Nanobody variants against a bacterial cupin domain-containing protein

Target, a bacterial cupin domain-containing protein: MPPRPAVHRWDGIAVEKVTEMISRKVVTGGGQMLAQVYLKRGAHIPLHSHASEQMTYVLQGALRCRVGSDEIVVRAGEVLHIPAGRRHQAEALADTFELDVFSPVRDDWLEPSAPQPPAPEPPARRE

Starting nanobody (VHH): EVQLVESGGGLVQPGGSLRLSCAASGFDISQYWMSWVRQAPGKGLEWIGRINTQGYTKYNPSLESLVTISRDNSKNTLYLQMNSLRAEDTATYYCARENLAAYLGSGPIAFDVWGQGTTVTVSS

Backbone model:
Amino acid sequence: MPPRPAVHRWDGIAVEKVTEMISRKVVTGGGQMLAQVYLKRGAHIPLHSHASEQMTYVLQGALRCRVGSDEIVVRAGEVLHIPAGRRHQAEALADTFELDVFSPVRDDWLEPSAPQPPAPEPPARRE
Amino acid sequence: EVQLVESGGGLVQPGGSLRLSCAASGFDISQYWMSWVRQAPGKGLEWIGRINTQGYTKYNPSLESLVTISRDNSKNTLYLQMNSLRAEDTATYYCARENLAAYLGSGPIAFDVWGQGTTVTVSS
Repeated sequence: MPPRPAVHRWDGIAVEKVTEMISRKVVTGGGQMLAQVYLKRGAHIPLHSHASEQMTYVLQGALRCRVGSDEIVVRAGEVLHIPAGRRHQAEALADTFELDVFSPVRDDWLEPSAPQPPAPEPPARRE
Repeated sequence: EVQLVESGGGLVQPGGSLRLSCAASGFDISQYWMSWVRQAPGKGLEWIGRINTQGYTKYNPSLESLVTISRDNSKNTLYLQMNSLRAEDTATYYCARENLAAYLGSGPIAFDVWGQGTTVTVSS
């Protein structure tokens, strides 16, 4: 059966903390994934790659991105196209709100493998 | 101040049951992926399972008949229910908060906050 059309309301989707500094909300279709991502100034997305082609639309703030050997600053109103498989990393230069589109869907975000935990370390203790 | 504190460990007979608790402070567990991990004496870390922000659980297949993870968001507390315990389940049990930064790029999920652990001993 083909899926029915659906309206997704961002305010009805629970926020998910990627880290203390990065939050996301995700809507997933059959061939595309749309993510709202909020990054506090200084938030860092480490170097990585994925099979999905990515469009990153910065709605507020700014990102410093490295895509392969290229360093690119993406500001509000701009869209960065990251081709499939291209290694990239990012840092938020200001509090940043962006909309990411992935095609195909990032299946690894939906059904992750068991984690590879590090050796136990003493936890950071807070007084 | 971000902290996780496990409790509920102790001595239990083989075949017995035990529920561990993990009280979180300084953050809202409903917004993070949370895991239980254990370490038997002299062994490496073994991942038990996780609960995600939507309440779905995933378990290490070798343990999935033994364990159930749940949480109570109103108490900001994660639970591990263990049943039919065996001597090989003797270990220190930790709760941990998942950090998904590297995972955004298909890297491994890491843990950025750990509890101190609670020790479970399964003995006759």

The site spans the target's Val15 to Arg24 stretch, His44 to His48, a short helix around Trp109, and a proline-rich tail. The binder meets it with all three complementarity-determining regions (CDRs) and part of its framework. Numbering is sequential along each chain and follows no antibody scheme.

None of these binders has been made or tested; all structures and binding effects are computed. Each variant is built on, and compared with, the best design so far, called the baseline.

1. Problem: Is the L104I variant, in CDR3, worth pursuing for binding? Solution: Not for binding, which is predicted to be about the same. Leu104 nestles against target Val18, Ile45 and Trp109, while its backbone hydrogen-bonds to Arg106 and Trp109. Ile104 touches only target Val18 and His48. The contacts do not explain why this loss costs so little. The baseline keeps Leu104.

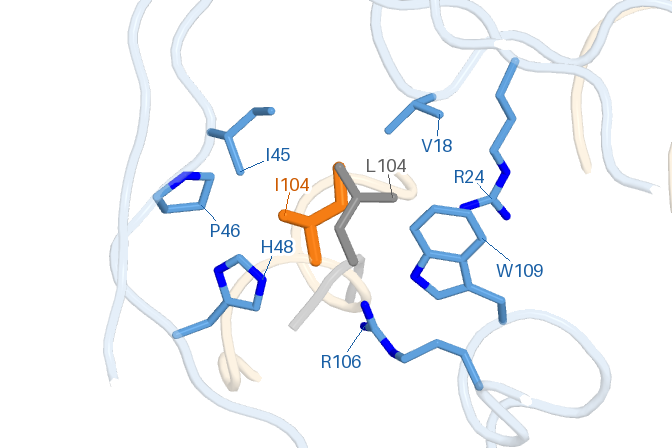
L104I, with the old side chain in gray, the new one in orange, and target residues including Val18, Ile45, His48 and Trp109 in blue. Dashes in these pictures mark polar contacts in a single prediction; a bond that most other predictions lack is treated as absent in the text.

2. Problem: Does the R97Y variant, in CDR3, hold onto the target as well as before? Solution: No, its predicted hold is far weaker. Arg97 forms a salt bridge with target Glu20, whereas the tyrosine variant cannot be placed reliably on the target. A neutral ring probably cannot replace a positive charge facing that carboxylate. Arg97 stays.

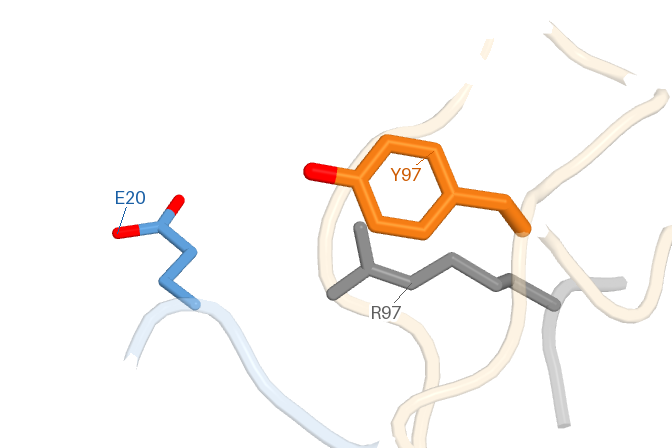
R97Y, shown with target Glu20.

3. Problem: Briefly, what does Y56R, in CDR2, do for binding? Solution: It improves predicted binding. Neither Tyr56 nor Arg56 makes a consistent contact with the target in this comparison, so the contacts leave the gain unexplained. Y56R is carried into the new baseline.

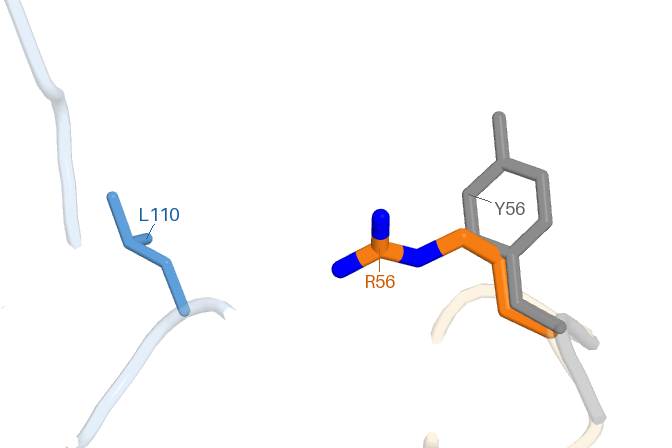
Y56R, shown with target Leu110.

4. Problem: Could you tell me whether T53R, in CDR2, is likely to hurt the interaction? Solution: Yes, it is predicted to hurt it badly. Thr53 rests against target Glu16 and hydrogen-bonds to it; with Arg53, no dependable binding arrangement emerges. Although arginine complements glutamate in charge, it may be too long for a spot that suits a short hydroxyl side chain. Thr53 stays.

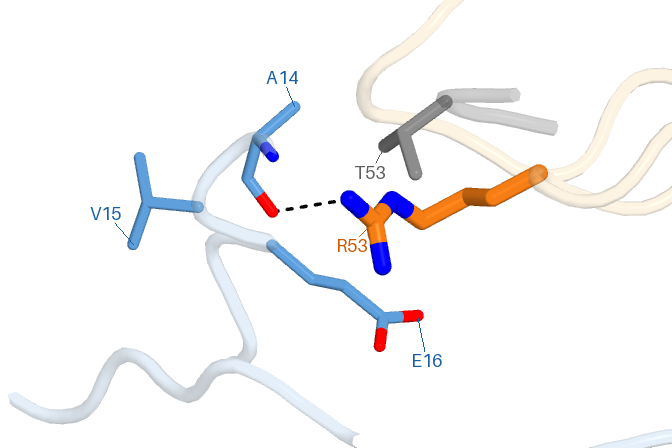
T53R, shown with target Ala14, Val15 and Glu16.

5. Problem: Does S106I, in CDR3, make this a better or a worse binder? Solution: A worse one, by prediction. Ser106 hydrogen-bonds to target Asp108, which isoleucine's side chain cannot do. Ile106 leans on target Pro46 instead, and the binder shifts. Its Asn52 and Arg56 gain polar contacts with target Glu111, but Arg97 loses its salt bridge, Tyr32 its hydrogen bond to target Glu20, and Leu100 its backbone bond to target Val18. The losses apparently outweigh the gains, and Ser106 stays.

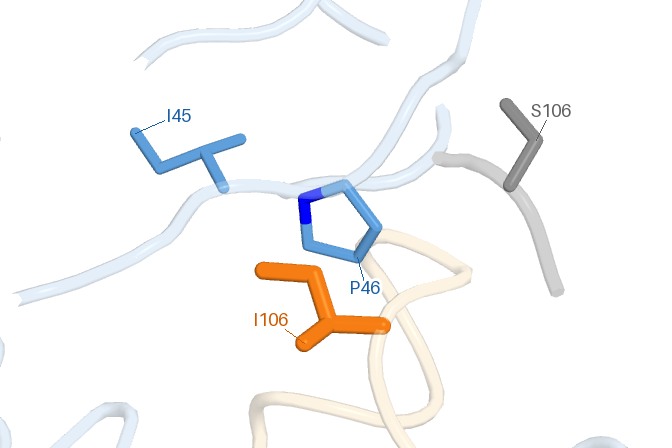
S106I, with the old binder laid onto the new pose, shown with target Ile45 and Pro46.

6. Problem: Is the A101H variant, in CDR3, worth pursuing? Solution: No, it is predicted to bind worse. Ala101 touches target Pro46. His101 keeps that contact, reaches target Thr19 and hydrogen-bonds to the backbone of His44. However, binder Tyr103 loses its contacts with target Asp108 and Trp109, and binder Leu104 loses its backbone bond to Trp109. The larger residue seems to gain contacts at its neighbors' expense. The baseline is unchanged.

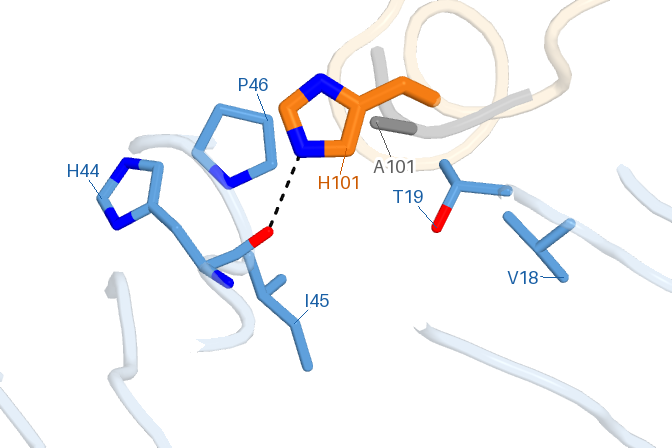
A101H, shown with target residues including Thr19, His44 and Pro46.

7. Problem: Does the Q31E variant, in CDR1, hold onto the target as well as before? Solution: Yes, about as well in the prediction. Both residues form a backbone-to-backbone hydrogen bond with target Lys17, and Glu31 also lies against Val15 and Lys17. That bond needs no particular side chain, which may be why the added charge changes little. Gln31 stays.

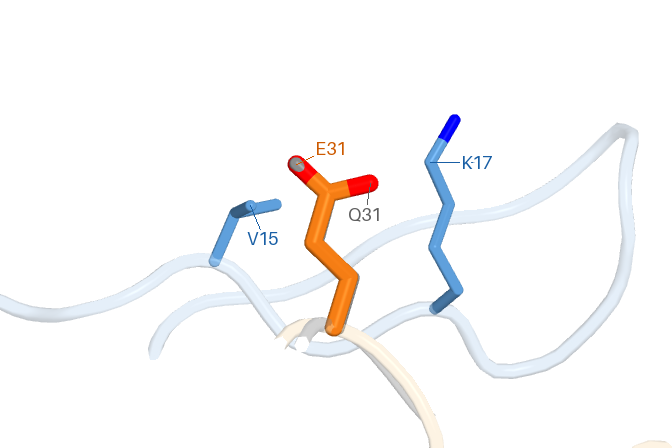
Q31E, shown with target Val15 and Lys17.

8. Problem: Briefly, how does Y32D, in CDR1, affect binding? Solution: It severely impairs predicted binding. Tyr32 lies along target Lys17 and hydrogen-bonds to Glu20, while the Asp32 variant gives no trustworthy complex. Aspartate removes the ring and may also be repelled by target Glu20. Tyr32 stays.

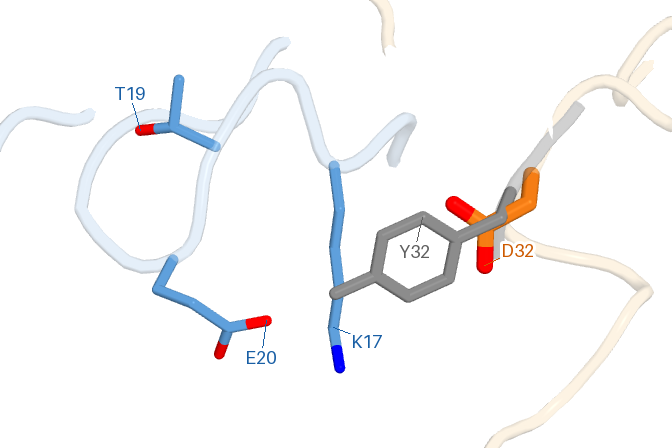
Y32D, shown with target Lys17, Thr19 and Glu20.

9. Problem: Could you tell me whether Y32G is likely to hurt the interaction? Solution: Yes, the predicted damage is large. Glycine has no side chain to offer target Lys17 or Glu20, and the binder's placement is again uncertain. Since a neutral replacement also fares poorly, losing tyrosine itself is a likelier common cause than charge repulsion. The baseline keeps Tyr32.

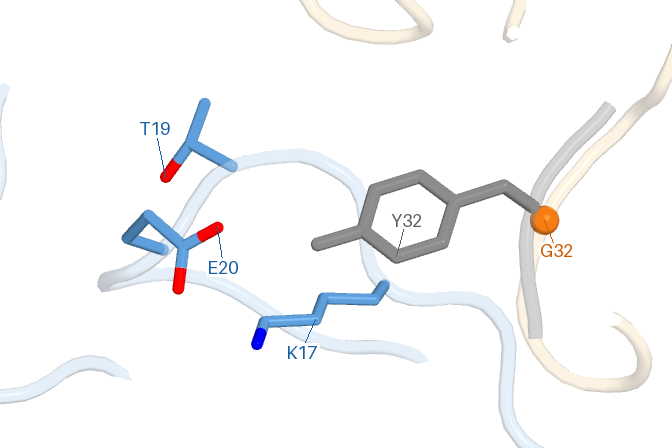
Y32G, shown with target Lys17, Thr19 and Glu20.

10. Problem: Does I109Q, in CDR3, make this a better or a worse binder? Solution: It is expected to be worse. Ile109 has no consistent target contact, and Gln109 only grazes target Ala119. Binder Gln31 and Trp33 gain some packing, but Leu100 loses its backbone bond to target Val18, and Tyr103 lets go of target Asp108 and Trp109. The hydrophobic isoleucine may help support the loop's shape. Ile109 stays.

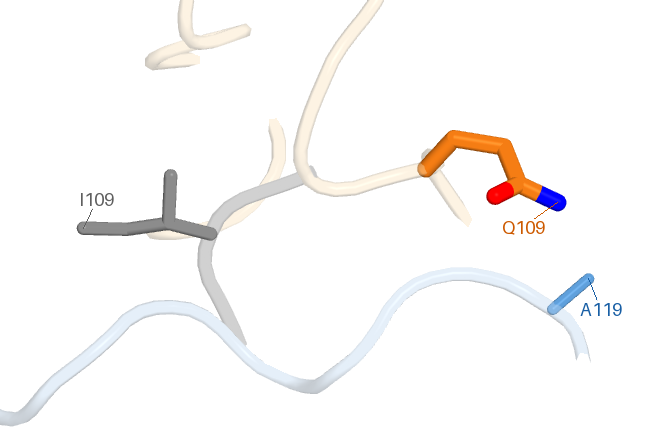
I109Q, with the old binder laid onto the new pose, shown with target Ala119.

11. Problem: Is the L100Y variant, in CDR3, worth pursuing? Solution: Yes, it is predicted to bind far better. Leu100 touches target Val18 and pairs with its backbone. Tyr100 keeps the backbone bond, spreads across target Thr19, His44 and Pro46, and hydrogen-bonds to the His44 backbone. A broad ring with a polar tip seems well suited to bridging these two target segments. The binder also shifts: among other changes, its Arg50 gains a bond to the backbone of target Ser113, while its Tyr32 and Tyr103 lose their bonds to target Glu20 and Asp108, respectively. L100Y joins Y56R in the baseline.

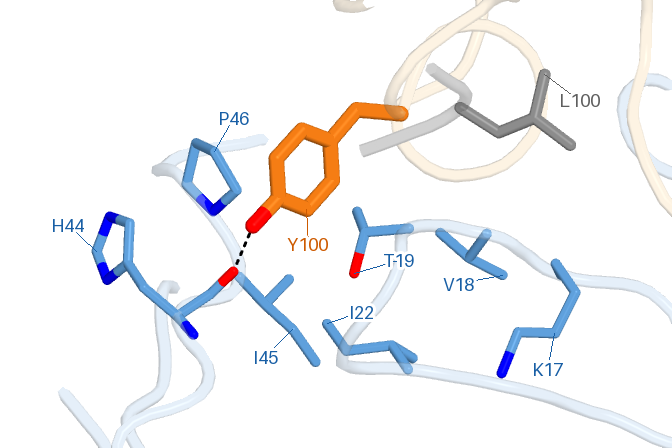
L100Y, shown with target residues including Val18, Thr19, His44 and Pro46.

12. Problem: Does the W33F variant, in CDR1, hold onto the target as well as before? Solution: No, its modelled hold is far weaker. Trp33 hydrogen-bonds to target Glu16 and sits against Trp109 and Pro112. Phe33 touches Glu16 and Pro112 but loses the bond and the Trp109 contact, and binder Asn52, Arg56 and Lys58 come away from Pro112. Tryptophan's ring NH and larger surface probably both matter. Trp33 stays.

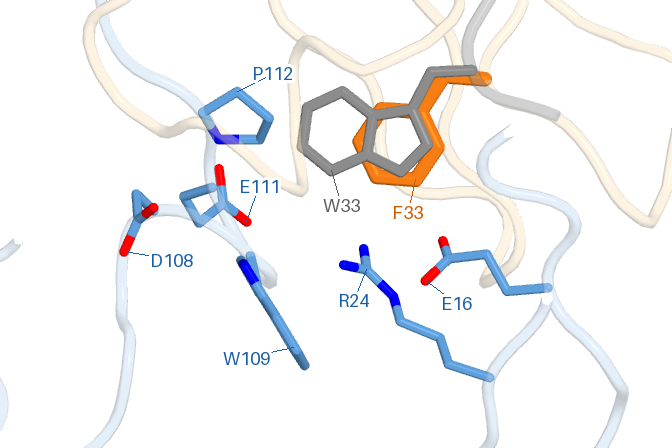
W33F, shown with target residues including Glu16, Trp109 and Pro112.

13. Problem: Briefly, what does A101G, in CDR3, do for binding? Solution: It improves predicted binding. In this baseline Ala101 has no lasting target contact, and Gly101 makes none either. Nearby, the binder's backbone gains hydrogen bonds from Ala102 to target Arg24 and from Ser106 to target Ser113 and Gln116. Binder Gly105 loses a bond to target Asp108, and Asn52 leaves target Pro112. Given the earlier histidine result, a small, flexible residue here plausibly helps the loop settle. A101G joins the baseline.

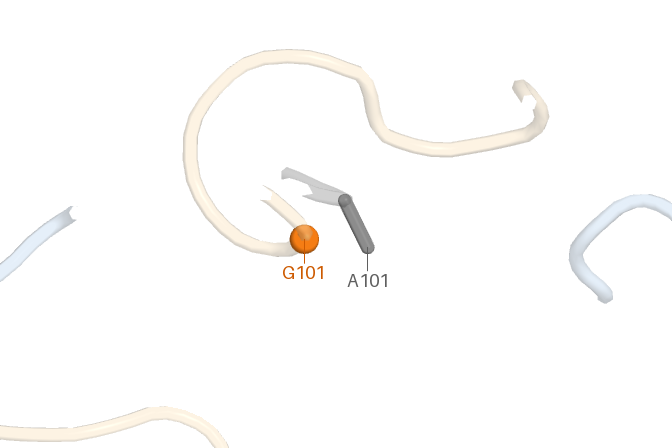
A101G, with no target residue close enough to be drawn.

14. Problem: Could you tell me whether Y103I, in CDR3, is likely to hurt the interaction? Solution: Yes, it is predicted to hurt it greatly. Tyr103 now sits among target Val18, Ile45, His48 and Trp109, much as Leu104 does in the starting design. Ile103 keeps the backbone bonds to target Arg106 and Trp109 and most of the packing, but no longer presses against Trp109. The smaller side chain probably underfills this largely hydrophobic pocket. Tyr103 stays.

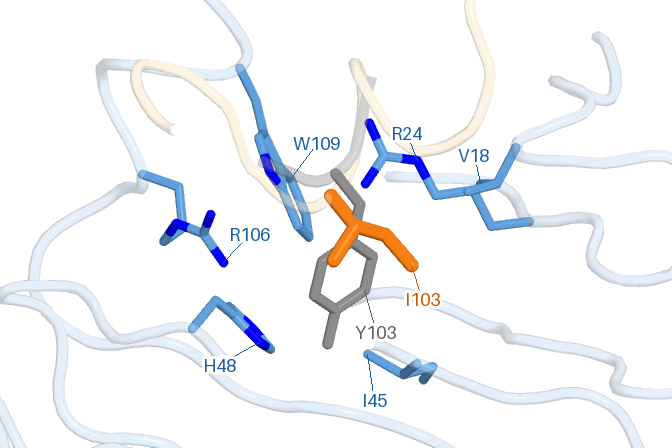
Y103I, shown with target residues including Val18, Ile45, His48 and Trp109.

15. Problem: Does T53W, in CDR2, make this a better or a worse binder? Solution: A far worse one, as computed. Trp53 still touches target Glu16 but lacks threonine's hydrogen bond to it. Binder Asn52 also loses its bond to target Leu110, while Arg56 and Tyr100 lose packing against target Glu111 and His44, respectively. As with arginine, the position appears to tolerate bulk poorly. Thr53 stays.

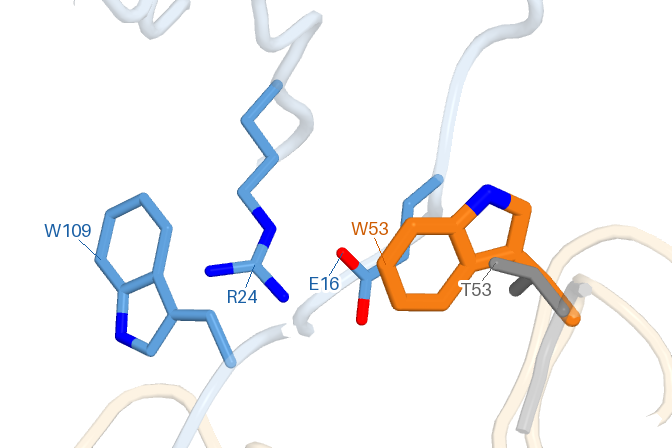
T53W, shown with target Glu16, Arg24 and Trp109.

The best design overall is Y56R+L100Y+A101G, predicted to bind far better than the start: EVQLVESGGGLVQPGGSLRLSCAASGFDISQYWMSWVRQAPGKGLEWIGRINTQGRTKYNPSLESLVTISRDNSKNTLYLQMNSLRAEDTATYYCARENYGAYLGSGPIAFDVWGQGTTVTVSS

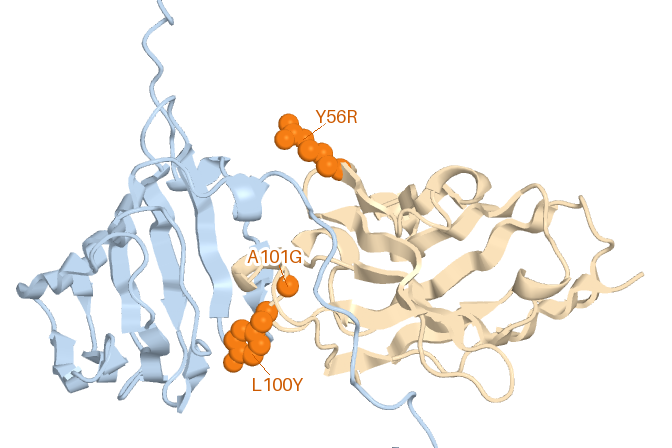
The whole final complex, with the target in pale blue, the binder in pale orange, and the side chains that differ from the start as orange spheres.

What does this target want from a binder? The predictions favor large aromatics at four binder positions: Tyr100 across target Thr19, His44 and Pro46; Tyr103 in the pocket beside target Trp109; Trp33 at target Glu16 and Pro112; and Tyr32 along target Lys17. They also favor well-matched partners for the target's glutamates: a small hydrogen-bonding Thr53 for Glu16 and a positive Arg97 for Glu20. Arg56 pairs with target Glu111 in the final complex, although its benefit appears before that contact does.

Within CDR3, the predictions prefer glycine at 101, serine at 106 and a hydrophobic Ile109, which in the final complex joins framework residues against the target's proline-rich tail. Binder positions 31 and 104 tolerate the conservative mutations tried. The predictions disfavor bulk at 53 or 101, smaller replacements for the aromatics at 32, 33 and 103, loss of the charge at 97, and new local contacts that cost the loop its existing hydrogen bonds without enough in return.